# A minibinder against a Paenibacillus porin

Target, a Paenibacillus porin or one domain of it: MVATGAFAASSSTPTTGYGTLTGAISMNYNLGDFYLTTNVQKNNDNAYLTGKVEWQNKLGQTTGTGSAVPSQRGATSLFDFWTFFGGSLPHQAFGTHGVQGGNTHQSAAAFTFTNL

Starting binder: DEEEEEEELIEEIRELLMRLARELRRKFGGGVRFRMERDSEDNLLDIRIEFDDRGELITMHINPEIDLPRLQNLADRIRSMIRFVENQ

Computed backbone of the complex, before any changes:
Amino acid sequence: MVATGAFAASSSTPTTGYGTLTGAISMNYNLGDFYLTTNVQKNNDNAYLTGKVEWQNKLGQTTGTGSAVPSQRGATSLFDFWTFFGGSLPHQAFGTHGVQGGNTHQSAAAFTFTNL
Amino acid sequence: DEEEEEEELIEEIRELLMRLARELRRKFGGGVRFRMERDSEDNLLDIRIEFDDRGELITMHINPEIDLPRLQNLADRIRSMIRFVENQ
């Protein structure tokens, strides 16, 4: 089994001050929608979260991006949801998940992938 | 209890927003996006809804100082929006 949705669609990395940073993306073919999450275990450092997705066709060409505005500072959870125009679904997606802008702790990033 | 009710209501609000987004796409064909943010104590920090109306991005923000009555009112408002869109 190649890159199950669980592995490719979710990714975690340790951080120096926010606990584990976890990113996840999900495609719902039945409903034609997509969501992204970025989570940290704690945020006592007034950092913000980010989430960005790039959607691609079969040839690996970008067909769209879902760029997230930074969260409010102090957030530990970010959930973004999109519907696709006309119900069309991309072939694959790459997610980038971040925690940054804190007063004392280094930024961190996690990366996700899912395909059809 | 009050905490459990708030968590249930926040989850309901998320589900309602997903329904609204799907109904907007169904009726108008445009893409819809929303975001929800929470802090470490599960307080709802921000909700933003964006949709394309003839190339103009419309964004709505919701007050981060939300208690149980305001969460119930928000859920009712979203239900009303869903009914309005359904009747278009």
């Amino acid at each position: 089994m190649v890159a199950t949705g669980a592995f490719a669609a979710s990714s975690s990395t340790p951080t120096t001050g926010y606990g584990t940073l976890t990113g996840a993306i999900s495609m719902n073919y039945n409903l034609g929608d997509f969501y992204l999450t970025t989570n940290v275990q704690k945020n006592n450092d007034n950092a913000y979260l980010t989430g960005k997705v790039e959607w691609q066709n079969k040839l690996g060409q970008t067909t769209g991006t879902g760029s997230a505005v930074p969260s409010q500072r102090g957030a530990t959870s970010l959930f973004d949801f999109w519907t696709f125009f006309g119900g069309s679904l991309p072939h694959q997606a790459f997610g980038t998940h971040g925690v940054q802008g804190g007063n004392t702790h280094q930024s961190a990033a996690a990366f996700t992938f899912t395909n059809l | 209890d009050e905490e459990e009710e708030e968590e249930e209501l926040i989850e309901e609000i998320r589900e309602l927003l997903m329904r609204l987004a799907r109904e907007l796409r169904r009726k108008f064909g445009g893409g819809v996006r929303f975001r929800m943010e929470r802090d470490s104590e599960d307080n709802l920090l921000d909700i933003r809804i964006e949709f394309d109306d003839r190339g103009e991005l419309i964004t709505m923000h919701i007050n981060p100082e939300i208690d149980l009555p305001r969460l119930q009112n928000l859920a009712d408002r979203i239900r009303s929006m869903i009914r309005f869109v359904e009747n278009q």

The site centers on the target strand running from Thr76 to Thr83, which pairs with the binder's first strand through backbone hydrogen bonds. The binder's first helix lies against target Phe79 and Phe81 and reaches target Asp33. Every structure and binding effect described here is a computational prediction, not a measurement.

Each mutant is compared with the parent sequence, the best design so far, and its changes are carried forward only if it improves on that parent. Residues belong to the binder unless marked as the target's.

## The paired strand and the helices

Mutant 1 combines R33K, E37V and D39S in the first strand. Arg33 touches target Ser67, Asp80 and Trp82; Glu37 meets target Ser71 and Gln72; and the Asp39 backbone bonds to target Thr76. The substitutions enhance predicted affinity. Lys33 keeps only target Trp82, Val37 keeps target Ser71, Ser39 bonds to the backbone of target Gly74, and Leu45 leaves target Ala75. Valine's preference for strands may help, but the changes are inseparable here, and all are retained.

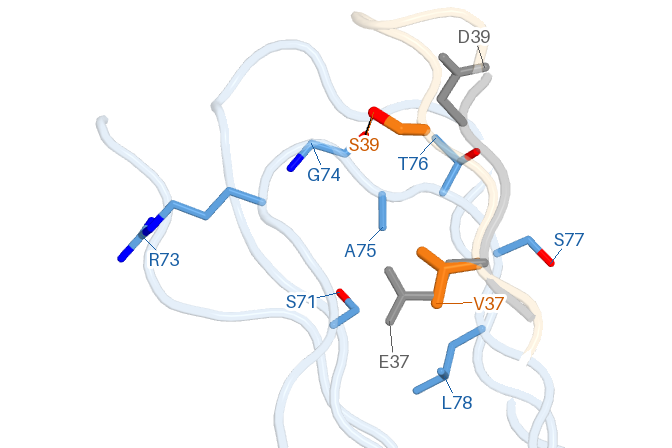
E37V and D39S near target Ser71 and Arg73 through Leu78, with old side chains gray, new ones orange and target residues blue. In every panel, a dashed line is a polar contact in that particular model; only those that persist from model to model count as bonds in the text.

Mutant 2 makes Q72R and E86L in the second helix, where neither residue steadily touches the target. With both in place, the binder is predicted to outperform the parent sequence. The new residues also lack steady contacts, so any benefit may lie within the binder's fold. Both are kept.

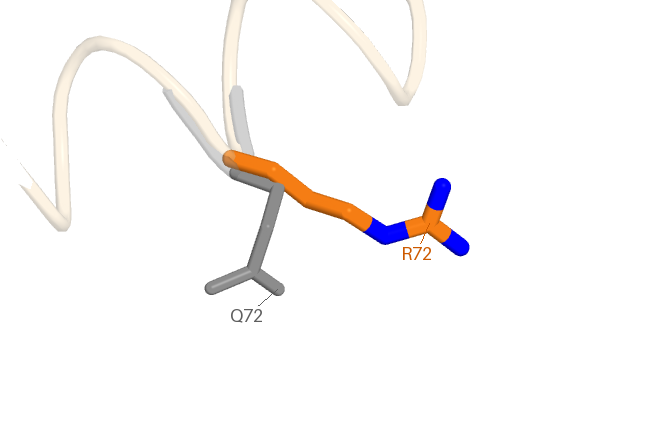
Q72R, with no target residue close enough to draw.

Mutant 3 pairs F34H with E41Q. In the first strand, Phe34 rests against target Phe79 and Phe81 and pairs with the latter's backbone; loop residue Glu41 grazes target Asn43, Asn44 and Gly74. Following these changes, the target is expected to be bound far worse. No reliable complex emerges. Polar histidine probably suits the aromatic patch poorly, although E41Q may contribute.

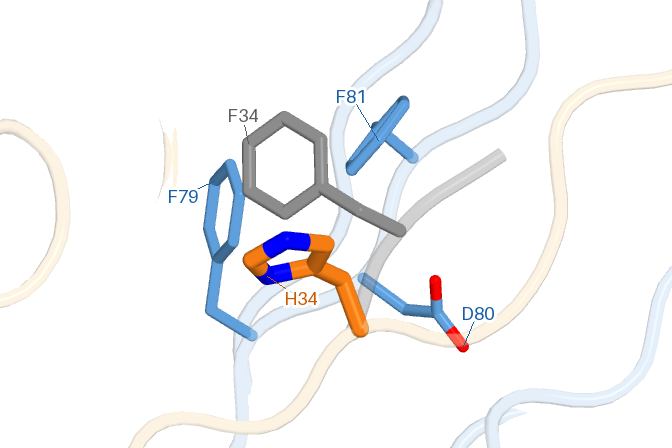
F34H beside target Phe79, Asp80 and Phe81.

Mutant 4 carries M18A and E41N. Met18 reaches from the first helix to both target phenylalanines, while Glu41 sits at the margin. Predicted binding moves sharply downward. Ala18 retains only target Phe81, and Asn41 bonds to the backbone of target Arg73. Elsewhere, Arg25 gains target Phe85 and Val37 loses target Ser71. Reduced hydrophobic cover over target Phe79 is a plausible cause.

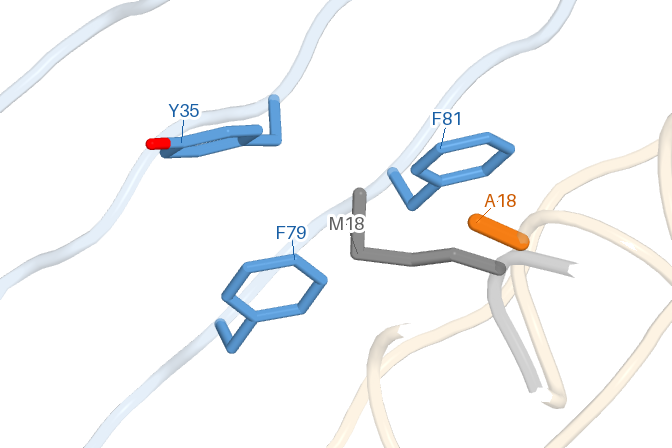
M18A beside target Tyr35, Phe79 and Phe81.

Mutant 5 introduces V32M and K33V. Val32 pairs with the backbone of target Thr83, and Lys33 lies against target Trp82. The substitutions greatly reduce predicted affinity, leaving the binder's placement uncertain. Methionine may fit this end of the strand poorly, or valine may be too short to cover the tryptophan.

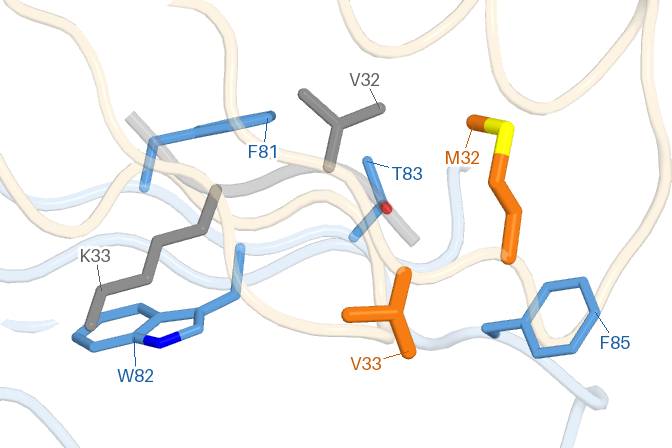
V32M and K33V, overlaid on the parent's pose, near target Phe81, Trp82, Thr83 and Phe85.

Mutant 6 combines R35Y and S39I. Arg35 forms a salt bridge with target Asp80, lies against target Leu78 and bonds to the backbones of target Val69 and Pro70; Ser39 bonds to target Gly74. With these changes, the binder is predicted to fall far short of its parent. Its position is unresolved. Tyrosine lacks arginine's charge and isoleucine lacks serine's hydroxyl, so either loss could matter.

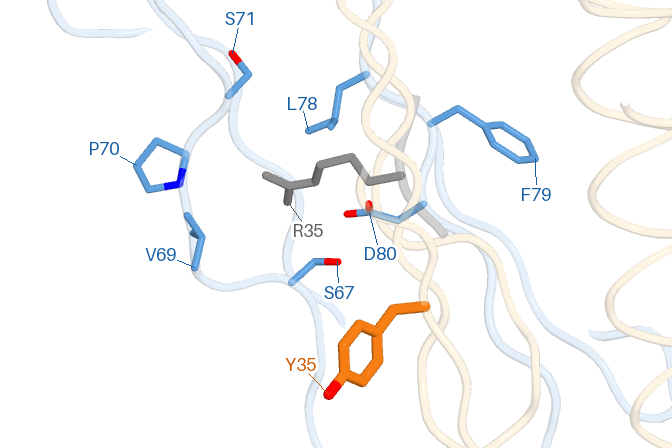
R35Y, overlaid on the parent's pose, near target Val69, Pro70, Leu78 and Asp80.

## The strand opposite target Thr76 and Ser77

Mutant 7 makes E6I, R38V and D42S. Arg38 pairs with the backbones of target Thr76 and Ser77 and leans on the latter. Glu6 in the first helix and Asp42 in a loop have no steady target partners. The target is expected to be bound far more weakly, and no dependable arrangement appears. Position 38 is the likeliest cause because it lies in the interface.

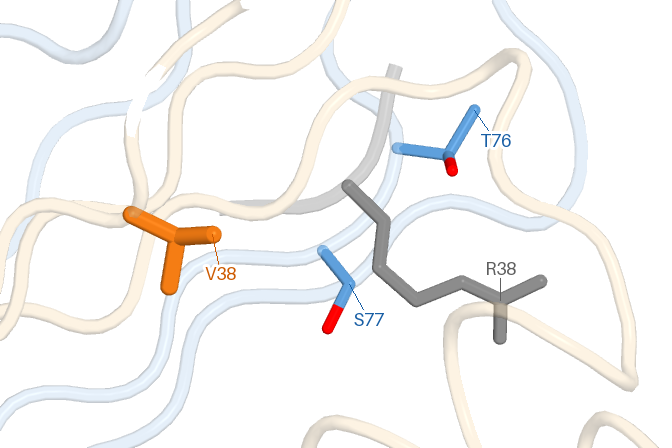
R38V, overlaid on the parent's pose, beside target Thr76 and Ser77.

Mutant 8 joins R38V to E41G, replacing the same strand arginine and the marginal loop glutamate. The direction of predicted binding is steeply downward, with no clear docking. Valine can ordinarily make the same backbone bonds, which suggests a role for the arginine side chain, though glycine might also loosen the loop.

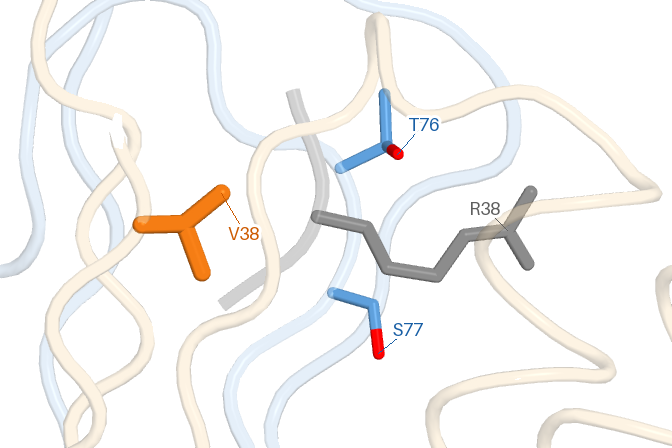
R38V near target Thr76 and Ser77, superimposed on the parent complex.

Mutant 9 carries R38N, S39V and D46Q. Arg38 and Ser39 hold target Thr76, Ser77 and Gly74, while Asp46 in the second strand brushes target Gln72. The substitutions strongly reduce computed affinity, and contacts cannot be assigned. A short polar residue may be no substitute for arginine, but the lost serine hydroxyl confounds that reading.

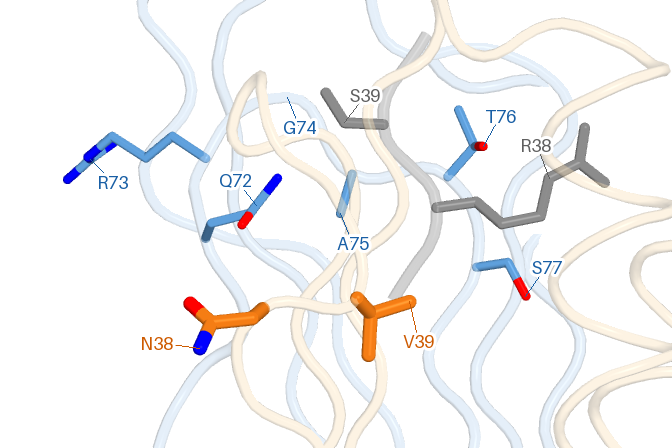
R38N and S39V, overlaid on the parent's pose, beside target Gln72 through Ser77.

Mutant 10 couples R38V, opposite target Ser77, with E65R, at a loop position without steady target contact. The binder is predicted to underperform its parent by a wide margin and has no convincing placement. The recurrence with different companions points toward R38V.

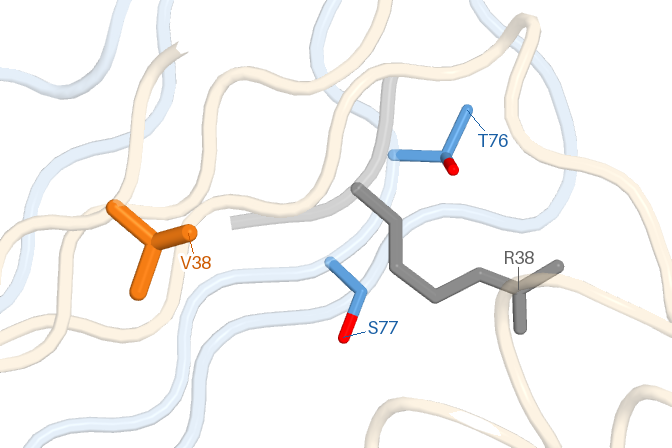
R38V and target Thr76 and Ser77, using the parent's pose.

## The helices and the middle of the paired strand

Mutant 11 places L68P and N73R in the second helix, replacing residues with no steady hold on the target. Following these changes, the target is expected to be bound better. Neither new residue gains a contact that explains this, although proline might stabilize the start of the helix. Both enter the parent sequence.

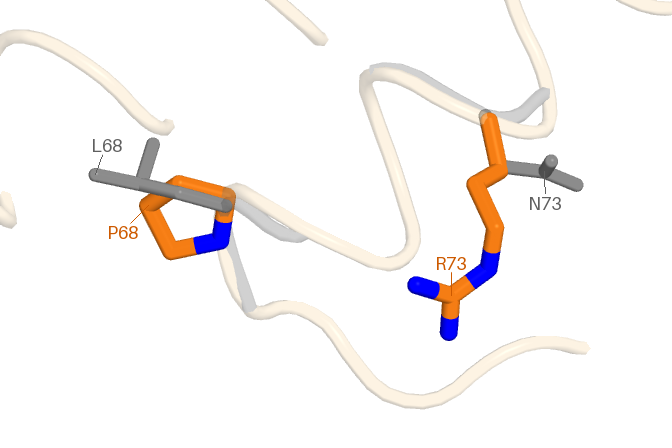
L68P and N73R, with no target residue within drawing distance.

Mutant 12 combines R22M, K33P and R35Y. Arg22, in the first helix, touches target Leu31 and forms a salt bridge with target Asp33. In this parent, Lys33 and Arg35 both pair with target Asp80, besides touching target Trp82 and Leu78, respectively. Predicted binding drops steeply, and no trustworthy complex forms. Removing the partners of both target aspartates probably costs attraction, and proline may distort the strand.

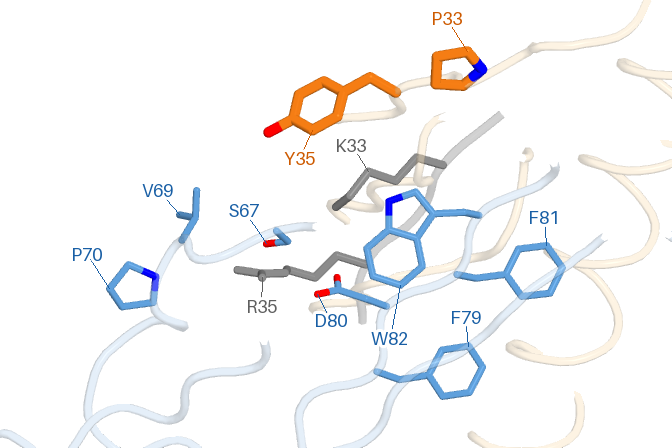
R35Y and K33P, overlaid on the parent's pose, near target Val69, Pro70, Asp80 and Trp82.

Mutant 13 makes E6I and I10L at first-helix positions lacking steady target contacts. The substitutions enhance predicted affinity. Neither new residue engages the target, but Ser40 gains a backbone pairing with target Gly74, perhaps through a small adjustment of the fold. Both are kept, and E6I now seems an unlikely explanation for mutant 7.

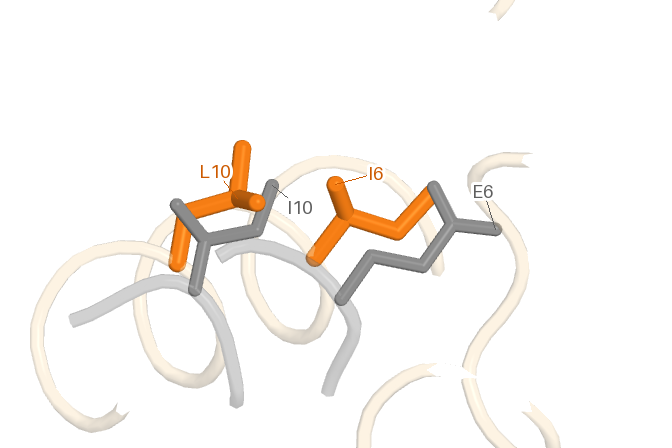
E6I and I10L, with no target residue near enough to show.

## The paired strand and its surrounding sheet and loops

Mutant 14 carries D1S, R38V and L57I. Terminal Asp1 and third-strand Leu57 have no steady target partners, and Arg38 now shows only its backbone pairing with target Thr76 and Ser77. The binder is predicted to fare far worse than its parent, with no settled position. Lost packing against target Ser77 therefore seems insufficient to explain the R38V mutants.

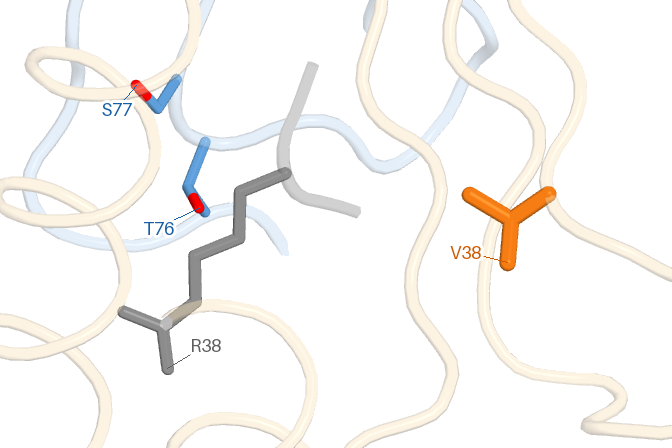
R38V laid onto the parent complex beside target Thr76 and Ser77.

Mutant 15 pairs F34H with S40Q. Phe34 meets target Phe79 and Phe81, and loop residue Ser40 bonds to the backbones of target Asn43 and Gly74. The target is expected to be bound much less well, and the geometry is uncertain. As in mutant 3, histidine may weaken the aromatic cluster; glutamine may also be too long for serine's bonds.

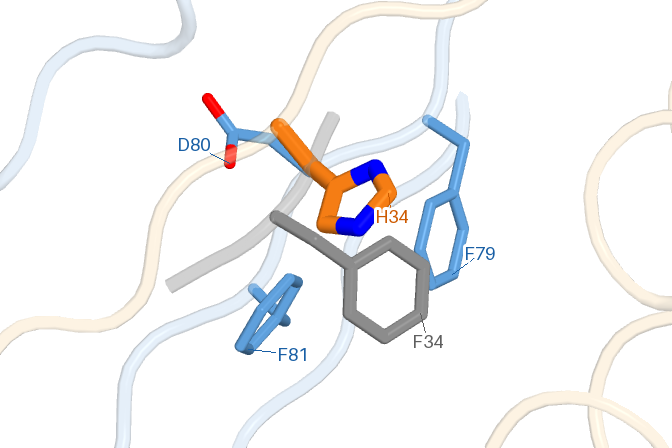
F34H with target Phe79, Asp80 and Phe81.

Mutant 16 introduces D53I and H61Y in the second and third strands, where neither original residue steadily contacts the target. Computed binding moves far downward. The replacements make no steady contacts either, so the interface offers no explanation; the binder's own sheet may be disturbed.

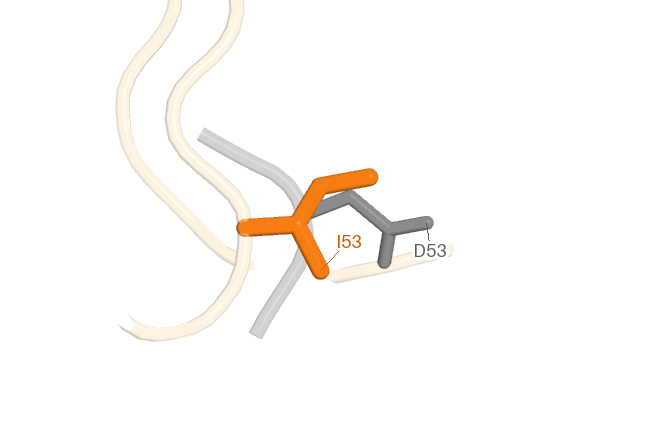
D53I, with no target residue close enough to draw.

Mutant 17 joins R38V to I66L. Arg38 pairs with target Thr76 and Ser77, while loop residue Ile66 has no steady target partner. The substitutions greatly reduce predicted affinity and leave the docking unresolved. So conservative a companion strengthens the case against R38V, although that change is never tested alone.

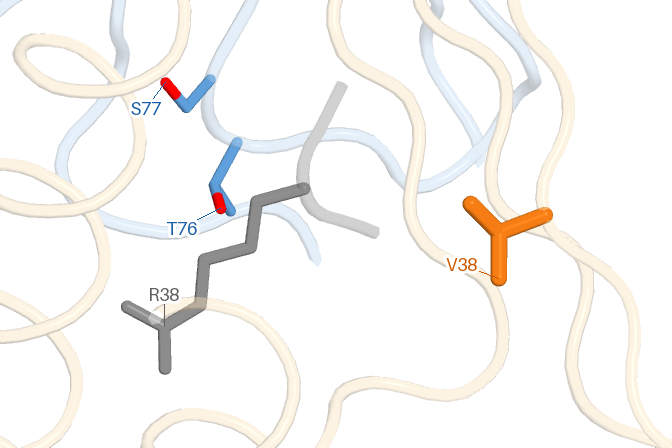
R38V facing target Thr76 and Ser77, overlaid on the parent's pose.

## The whole interface

The best design is mutant 13, which is predicted to bind far better than the starting binder. It carries E6I, I10L, R33K, E37V, D39S, L68P, Q72R, N73R and E86L.

Final binder: DEEEEIEELLEEIRELLMRLARELRRKFGGGVKFRMVRSSEDNLLDIRIEFDDRGELITMHINPEIDPPRLRRLADRIRSMIRFVLNQ

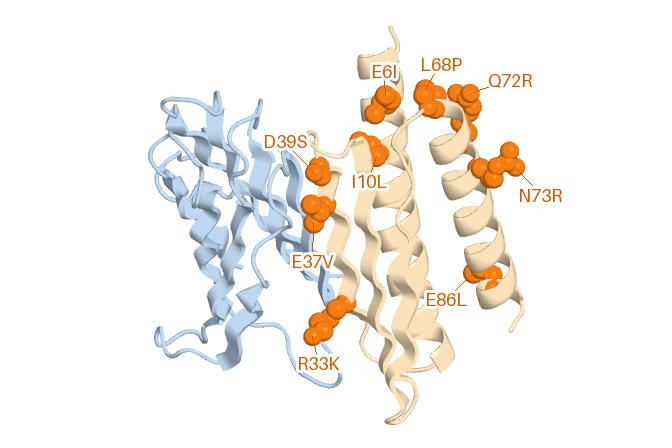
The final complex, with the target pale blue, the binder pale orange and side chains that differ from the start as orange spheres.

The predictions favor a binder strand that pairs with the target through the backbones of Val32, Phe34, Met36 and Arg38. They favor hydrophobic cover for target Phe79 and Phe81, supplied by an aromatic residue at 34 and a long nonpolar one at 18. Around this core, Arg22 and Arg35 complement target Asp33 and Asp80, Arg25 bonds to the target backbone, and the long side chain of Lys33 covers target Trp82. Valine is accommodated at 37, and small polar serines at 39 and 40 suit the target loop around Gly74.

The predictions also favor arginine at 38, for reasons the contacts leave open. Judging from combined changes, they disfavor valine or asparagine there, histidine at 34, alanine at 18, tyrosine at 35, valine or proline at 33, and branched hydrophobic residues at 39. Positions outside the interface deserve care too, since changes there accompany both gains and a large loss in predicted binding.